Target, a YmaF family protein from Eubacteriales (possibly just one domain of it): MDNPQHRQTHVHEILGSVQIAELQDPHSHRFATISGDAIPYGTDHYHEVLFKTDFFREHYHEFHGNTTTSIPVGNTHVHYLESVTTVDDGHSHRFKFATLIDDPTSNKS

Starting design, a 65-residue minibinder: SMEFDMILPGLTEEEGEMARIILKKIMAADGKYEVTSTIAYEYDENGNLSYVRITFRETPIEELQ

Backbone model:
């Protein structure tokens, strides 16, 4: 029997805050989302990320991009992303995050 | 300098320390920042680890003079 694999894909939950921006009106925004499925890259993988920040100071920002490849941490892994949001209300925010681990919903021994 | 937290549930204390070390190296890799980090372990009322909090502080290299 061929090794049929239920392609168990995985996602990562993402929680973070953008860096403070706007010298004349310093503020931040929060974001929470779930990554896309694992996208193969050689023997590794990465994930697509799409979010809208919270609505604060009468606007929000968006982001669409990809994480780094996996960062192993013991028996699990995370991903990293550093980028900048869309320009909204005349500005953007830089941000950095690590995803939550790849197994937030599976059973563990 | 800029400071920010990453909140990571689902890790053991050992995995949290691994994440701190690796993420610090990644943030510092392009040579633009000196990066320091600390880690805190947050427990629920039953003594179970709820999450790790990793605090990073980045100082642009050019501001260290």
């Amino acid at each position: 029997m061929d090794n049929p694999q239920h392609r168990q894909t995985h996602v990562h939950e993402i929680l973070g805050s953008v860096q403070i921006a706007e010298l004349q009106d310093p503020h931040s925004h929060r974001f929470a989302t779930i990554s896309g499925d694992a996208i193969p890259y050689g023997t590794d993988h990465y994930h697509e990320v799409l979010f809208k920040t919270d609505f604060f100071r009468e606007h929000y920002h968006e982001f669409h991009g990809n994480t780094t490849t996996s960062i192993p941490v013991g028996n699990t892994h995370v991903h990293y992303l550093e980028s900048v949001t869309t320009v909204d209300d005349g500005h953007s925010h830089r941000f950095k995050f690590a995803t939550l681990i790849d197994d937030p919903t599976s059973n563990k021994s | 300098s800029m400071e920010f937290d990453m909140i990571l549930p689902g890790l053991t204390e050992e995995e949290g320390e691994m994440a701190r070390i690796i993420l610090k190296k990644i943030m510092a890799a392009d040579g633009k920042y000196e990066v320091t980090s600390t880690i805190a372990y947050e427990y629920d009322e039953n003594g179970n680890l709820s999450y790790v909090r990793i605090t990073f502080r980045e100082t642009p290299i050019e501001e260290l003079q």

The site was a stretch of the target's strands and adjoining loops. The binder's first strand lay against target Gln19, Tyr80 and Lys96 through Ala98, and the following loop met target Leu100 and Ile101. Its helix covered target Ile71, Val73, Gly74, Tyr80 and Ala98, while binder Glu58 formed a salt bridge with target Lys96. All structures and outcomes here were computed, not measured. Each design was made from the best one so far, called the reference.

The Gly10 to Ala, Leu11 to Val and Met18 to Pro variant was a weaker predicted binder than the reference. It could not be placed reliably on the target. Binder Leu11 had rested on target Ile101, with Gly10 grazing it, and Met18 on target Val73 and Gly74. Proline in a helix is a natural suspect, but the mutations were not separated.

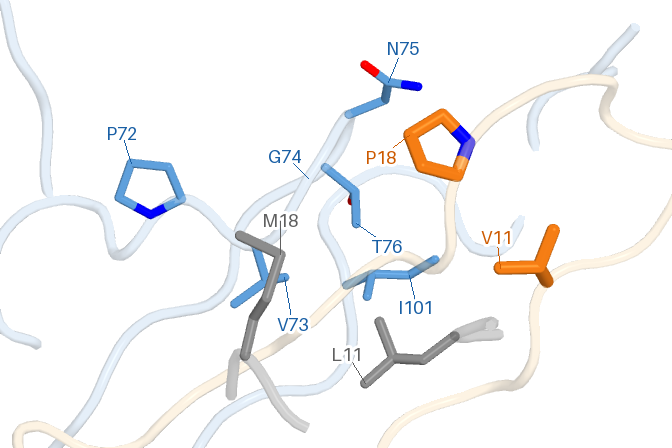
Leu11 to Val and Met18 to Pro on the earlier pose near target Val73, Gly74 and Ile101, with old side chains gray, new ones orange and target residues blue. Only one of the repeated predictions is pictured each time, with dashes for its possible hydrogen bonds; the text follows the consensus of the predictions, so the two can differ.

Given Pro9 to Arg and Ile22 to Leu, the next design was expected to surpass the reference, and it became the new one. Arg9 kept proline's contact with target Leu100 and added a salt bridge to target Glu13, while Leu22 sat against target Ile71 as isoleucine had. Arginine's long stem and charged tip suit such mixed surroundings, so the bridge was a plausible source of the gain, though Leu22 may have contributed.

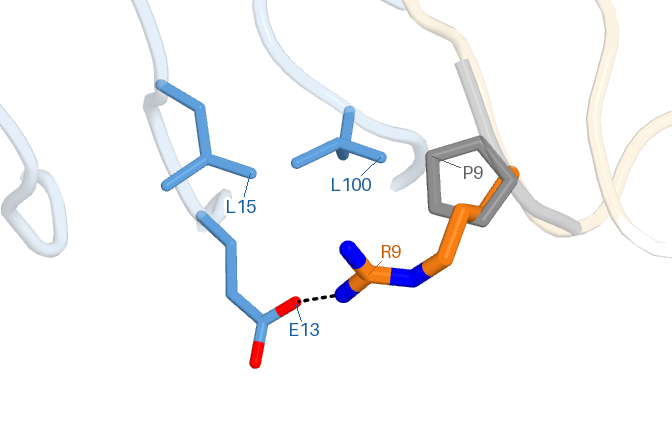
Pro9 to Arg beside target Glu13, Leu15 and Leu100.

For predicted binding, Phe4 to Asn was strongly detrimental. The ring, on the binder's first strand, had lain against target Lys96, and with the small polar amide no dependable pose emerged. Covering lysine's hydrocarbon stem may have mattered in this sequence context.

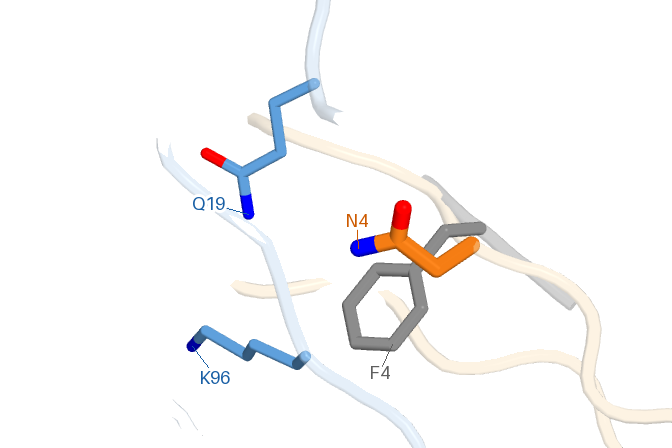
Phe4 to Asn on the earlier pose, near target Gln19 and Lys96.

With Phe4 to Leu, Arg9 to Tyr and Met27 to Leu, the design was a far weaker predicted binder than the reference. Its placement was uncertain. The replaced residues had contacted target Lys96, Glu13 and Leu100, and Tyr80, respectively. Tyrosine cannot form arginine's salt bridge, but any of these mutations could have been responsible.

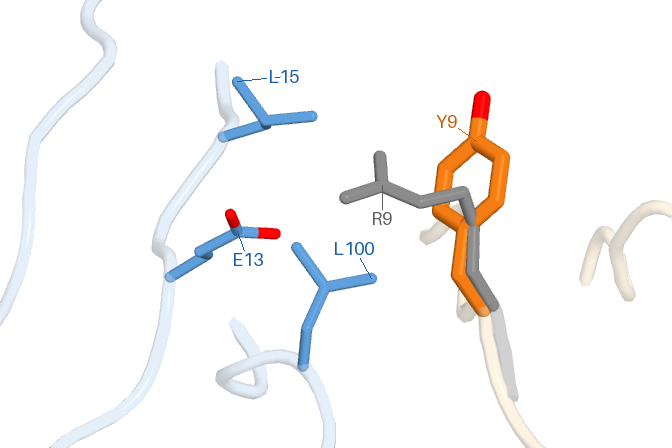
Arg9 to Tyr on the earlier pose, near target Glu13, Leu15 and Leu100.

Given Ala29 to Glu, the variant was expected to outdo the reference, and it was carried forward. Neither side chain at this helix position made lasting contact with the target, so the contacts did not explain the gain.

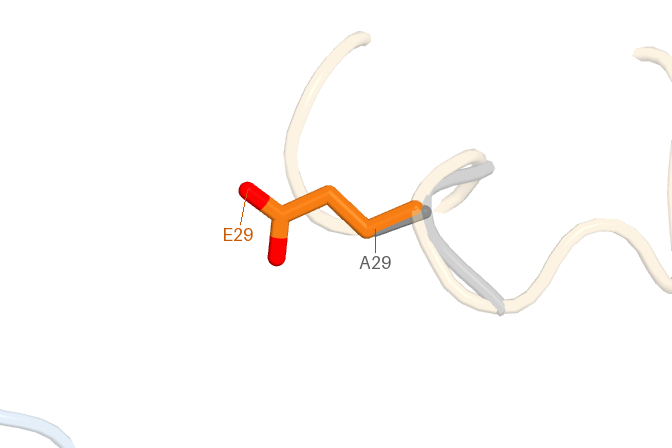
Ala29 to Glu, with no target residue close enough to draw.

Phe4 to Asn together with Ser50 to Lys was highly detrimental to modelled binding, leaving no trustworthy pose. Binder Ser50, on the third strand, had no regular target partner, so losing the Phe4 ring from target Lys96 was the likelier cause.

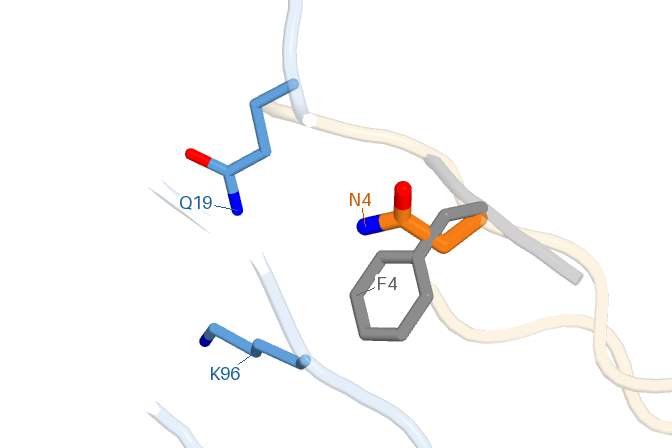
Phe4 to Asn from the double mutant, overlaid on the earlier pose by target Gln19 and Lys96.

Phe4 to Asn alone, now in the Glu29 background, gave a much weaker predicted binder than the reference. The ring that had met target Lys96 was gone and the pose was again unresolved, so Lys50 was not needed for such a drop.

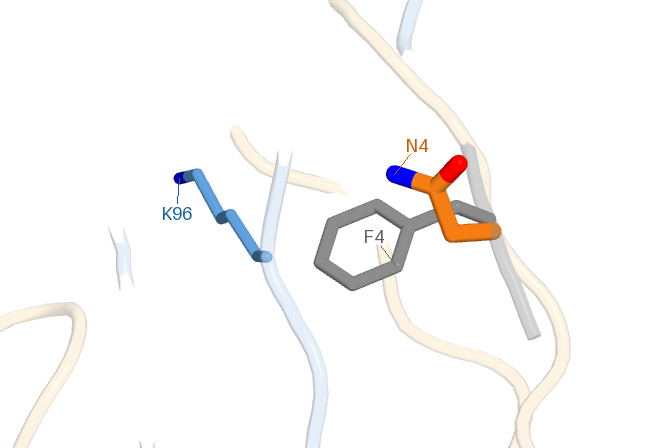
Phe4 to Asn on the earlier pose, beside target Lys96.

Given Met6 to Thr, Met27 to Val and Glu58 to Trp, the design was expected to fall far short of the reference. Met6 had reached target Tyr80, Phe97 and Ala98, whereas the shorter, polar threonine only brushed Ala98 and Thr99. Val27 touched target Lys96 as well as Tyr80, and Trp58 leaned on Lys96 without glutamate's salt bridge.

The binder also shifted. Its Ala19 settled on target Val73, but Met18 left that residue, Arg9 lost target Glu13, and Glu15 lost a hydrogen bond to the backbone of target Asn75. Binder Glu29 ended up near the like-charged target Glu82. The new nonpolar contacts apparently could not make up for all this.

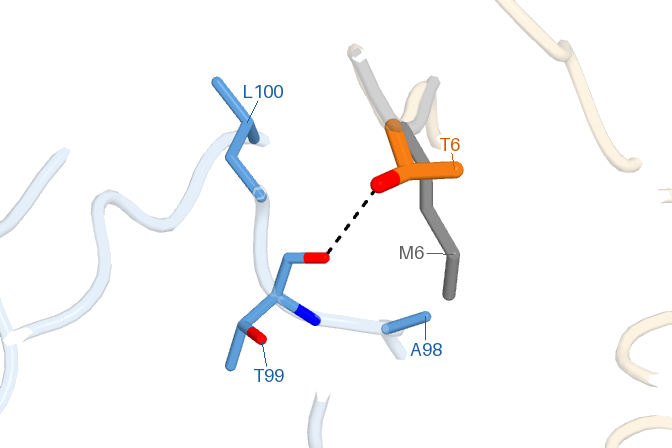
Met6 to Thr near target Ala98, Thr99 and Leu100, with the old binder laid onto the new pose.

The combination of Phe4 to Asn, Leu22 to Ala and Glu34 to Asp was beneficial for predicted binding, and it became the reference. Yet Asn4 only skimmed target Gln19 and Lys96, Ala22 scarcely reached target Ile71, and binder Met6 lost target Tyr80. Position 34, on the second strand, had no stable target contact either way. These thinner contacts did not explain the gain. One or both companion mutations evidently made Asn4 acceptable, so the ring was not essential in every context.

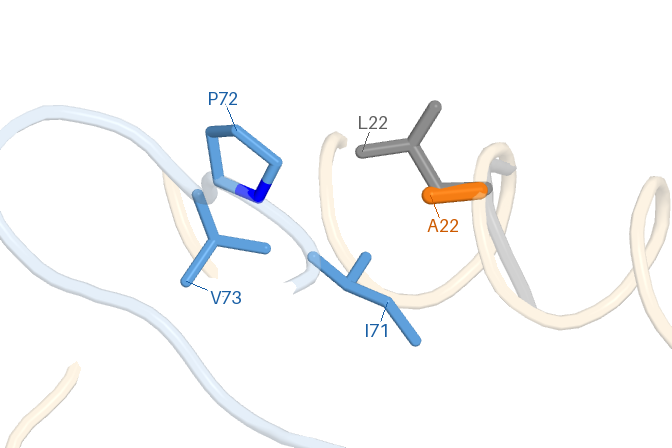
Leu22 to Ala beside target Ile71, Pro72 and Val73.

The Met6 to Val, Arg9 to Met and Ala19 to Leu variant was a far weaker binder than the reference in the model. Val6 kept target Ala98 but lost Phe97, and Met9 kept target Leu100 but could not pair with Glu13. Leu19 filled more space than alanine, against target Val73 and Val78. Binder Asn4 moved onto target Gln19, while Met18 lost target Gly74. Once more, the loss of reach and charge seemed to outweigh added nonpolar contact.

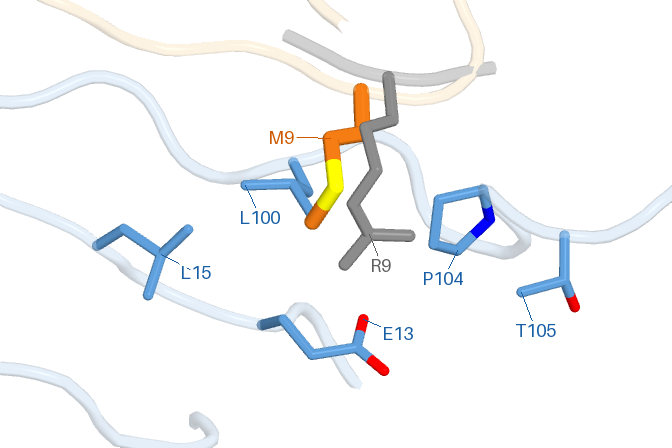
Arg9 to Met near target Glu13, Leu100 and Pro104.

Given Leu23 to Phe, the design was expected to trail the reference by a wide margin. From the helix, leucine had fitted against target Tyr80 and Ala98. The ring kept those and also touched target Ile71 and Val78. With no other mutation involved, the likely reading was that it was too bulky or rigid for that space, despite touching more of the target.

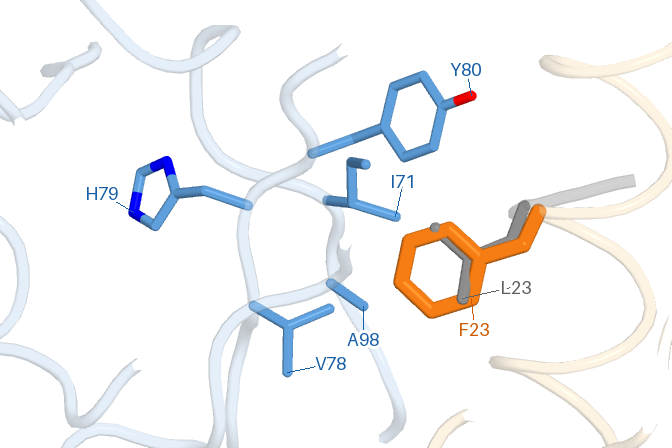
Leu23 to Phe among target Ile71, Val78, Tyr80 and Ala98.

Together, Ile7 to Met, Met18 to Phe and Glu58 to Tyr were severely detrimental to computed binding. No convincing complex emerged. Ile7 had only grazed target Leu100, but Met18 had covered target Val73 and Gly74, and Glu58 had paired with target Lys96. A stiffer side chain at 18 and the missing charge at 58 were both plausible causes.

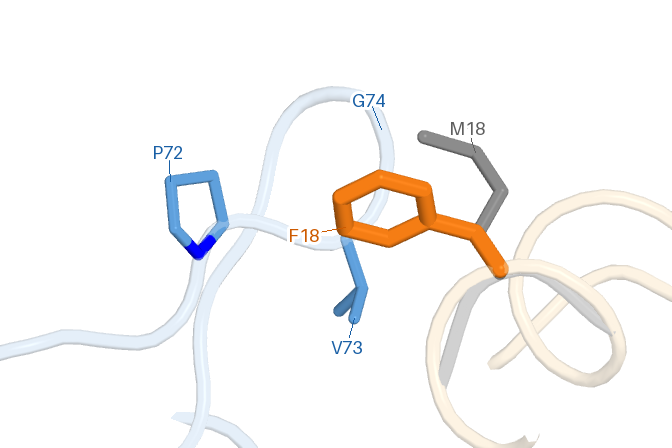
Met18 to Phe on the earlier pose, by target Pro72, Val73 and Gly74.

The Tyr41 to Lys variant was about the same as the reference in predicted binding, and was not kept. Neither residue at this second-strand position engaged the target steadily. Binder Ala19 drew closer to target Val73, to no evident benefit.

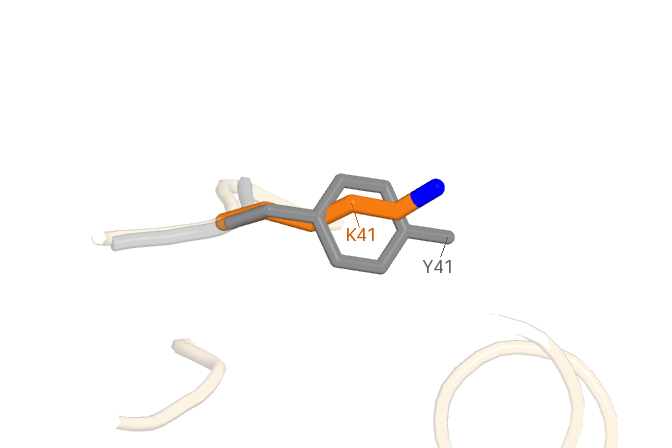
Tyr41 to Lys, with no target residue within drawing range.

Given Gly10 to Phe, the design was expected to fall short of the reference. The loop glycine had lightly touched target Ile101, Pro104, Ser106 and Asn107. Phenylalanine pressed on Ile101 and Pro104, and binder Met6 regained target Tyr80, but Arg9 lost its salt bridge to target Glu13. The larger, less flexible residue may have pulled its neighbor out of position.

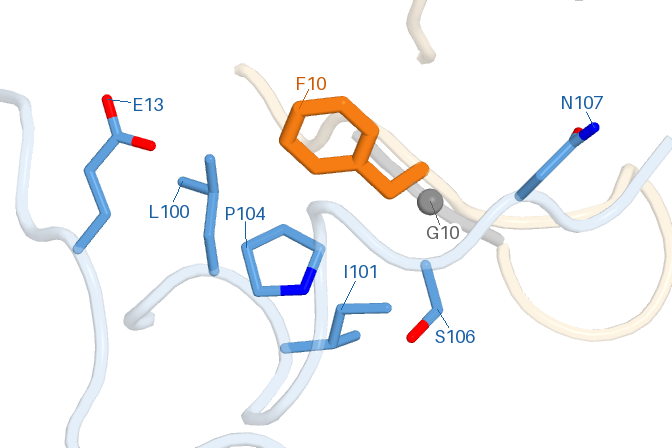
Gly10 to Phe near target Glu13, Ile101, Pro104, Ser106 and Asn107.

For predicted binding, Met6 to Phe with Glu15 to Arg and Leu49 to Ile was very detrimental, and the pose was left in doubt. Met6 had rested on target Phe97 and Ala98. Glu15, in the helix, had lain along target Val73 and Gly74 and hydrogen-bonded to the Asn75 backbone, whereas loop residue Leu49 had no steady partner. Extra bulk at 6 or the charge reversal at 15 seemed the likeliest explanations.

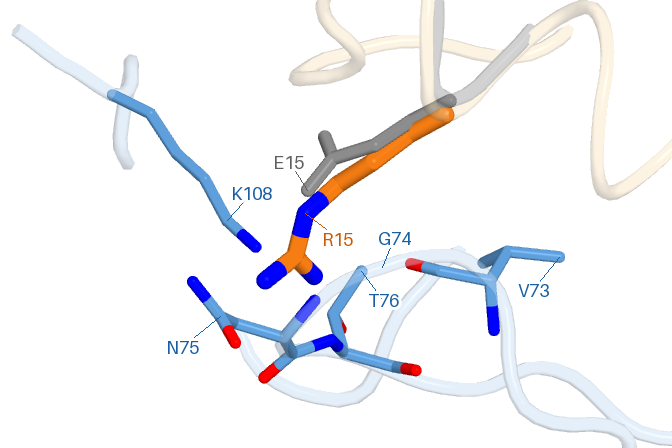
Glu15 to Arg on the earlier pose, near target Val73, Gly74, Asn75 and Lys108.

The Asp5 to Asn, Tyr41 to Lys and Ile61 to Leu variant was essentially no different from the reference in modelled binding, so the reference stayed. None of these strand or loop positions held on to the target before or after, which fitted the neutral result.

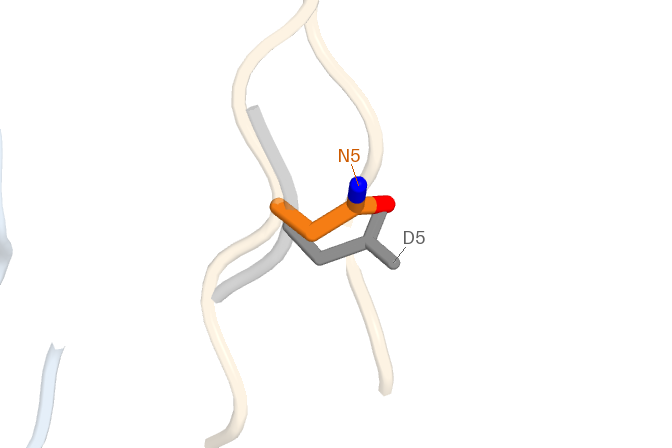
Asp5 to Asn, with no target residue near enough to show.

The best design overall therefore carried Phe4 to Asn, Pro9 to Arg, Ile22 to Ala (by way of Leu), Ala29 to Glu and Glu34 to Asp. It was predicted to bind far better than the start, with a confidently modelled interface.

Final design: SMENDMILRGLTEEEGEMARIALKKIMAEDGKYDVTSTIAYEYDENGNLSYVRITFRETPIEELQ

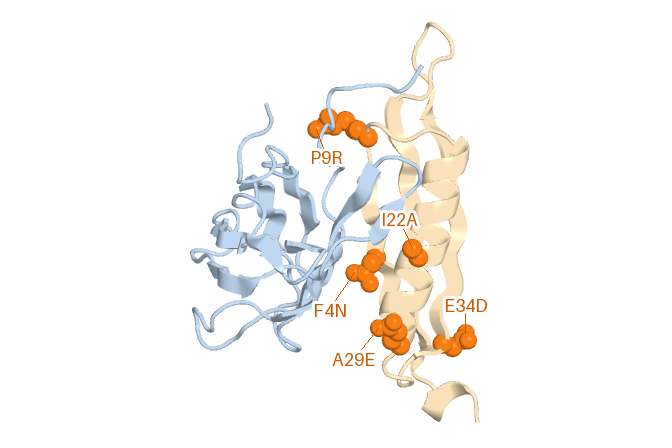
The whole final complex, with the target pale blue, the binder pale orange and side chains that differ from the start as orange spheres.

The predictions favored a nonpolar, mostly aliphatic center: binder Met6 on target Phe97 and Ala98, Leu23 on Tyr80 and Ala98, Ile26 on Ile71 and Tyr80, Met27 on Tyr80, and Met18 on Val73 and Gly74. Binder Met2 and Leu11 extended it to target Gln19 and Ile101. Around it they favored arginine at 9 for target Glu13 and Leu100, glutamate at 58 for target Lys96, and glutamate at 15 for the target's Asn75 backbone, although most of these positions were changed only in combination or not at all. Glu29 helped without a visible contact.

The clearest things to avoid, by these predictions, were phenylalanine at binder positions 23 or 10, and asparagine at 4 without the accompanying Ala22 and Asp34. Every design that gave up either salt bridge also fared worse, even where it gained nonpolar contact.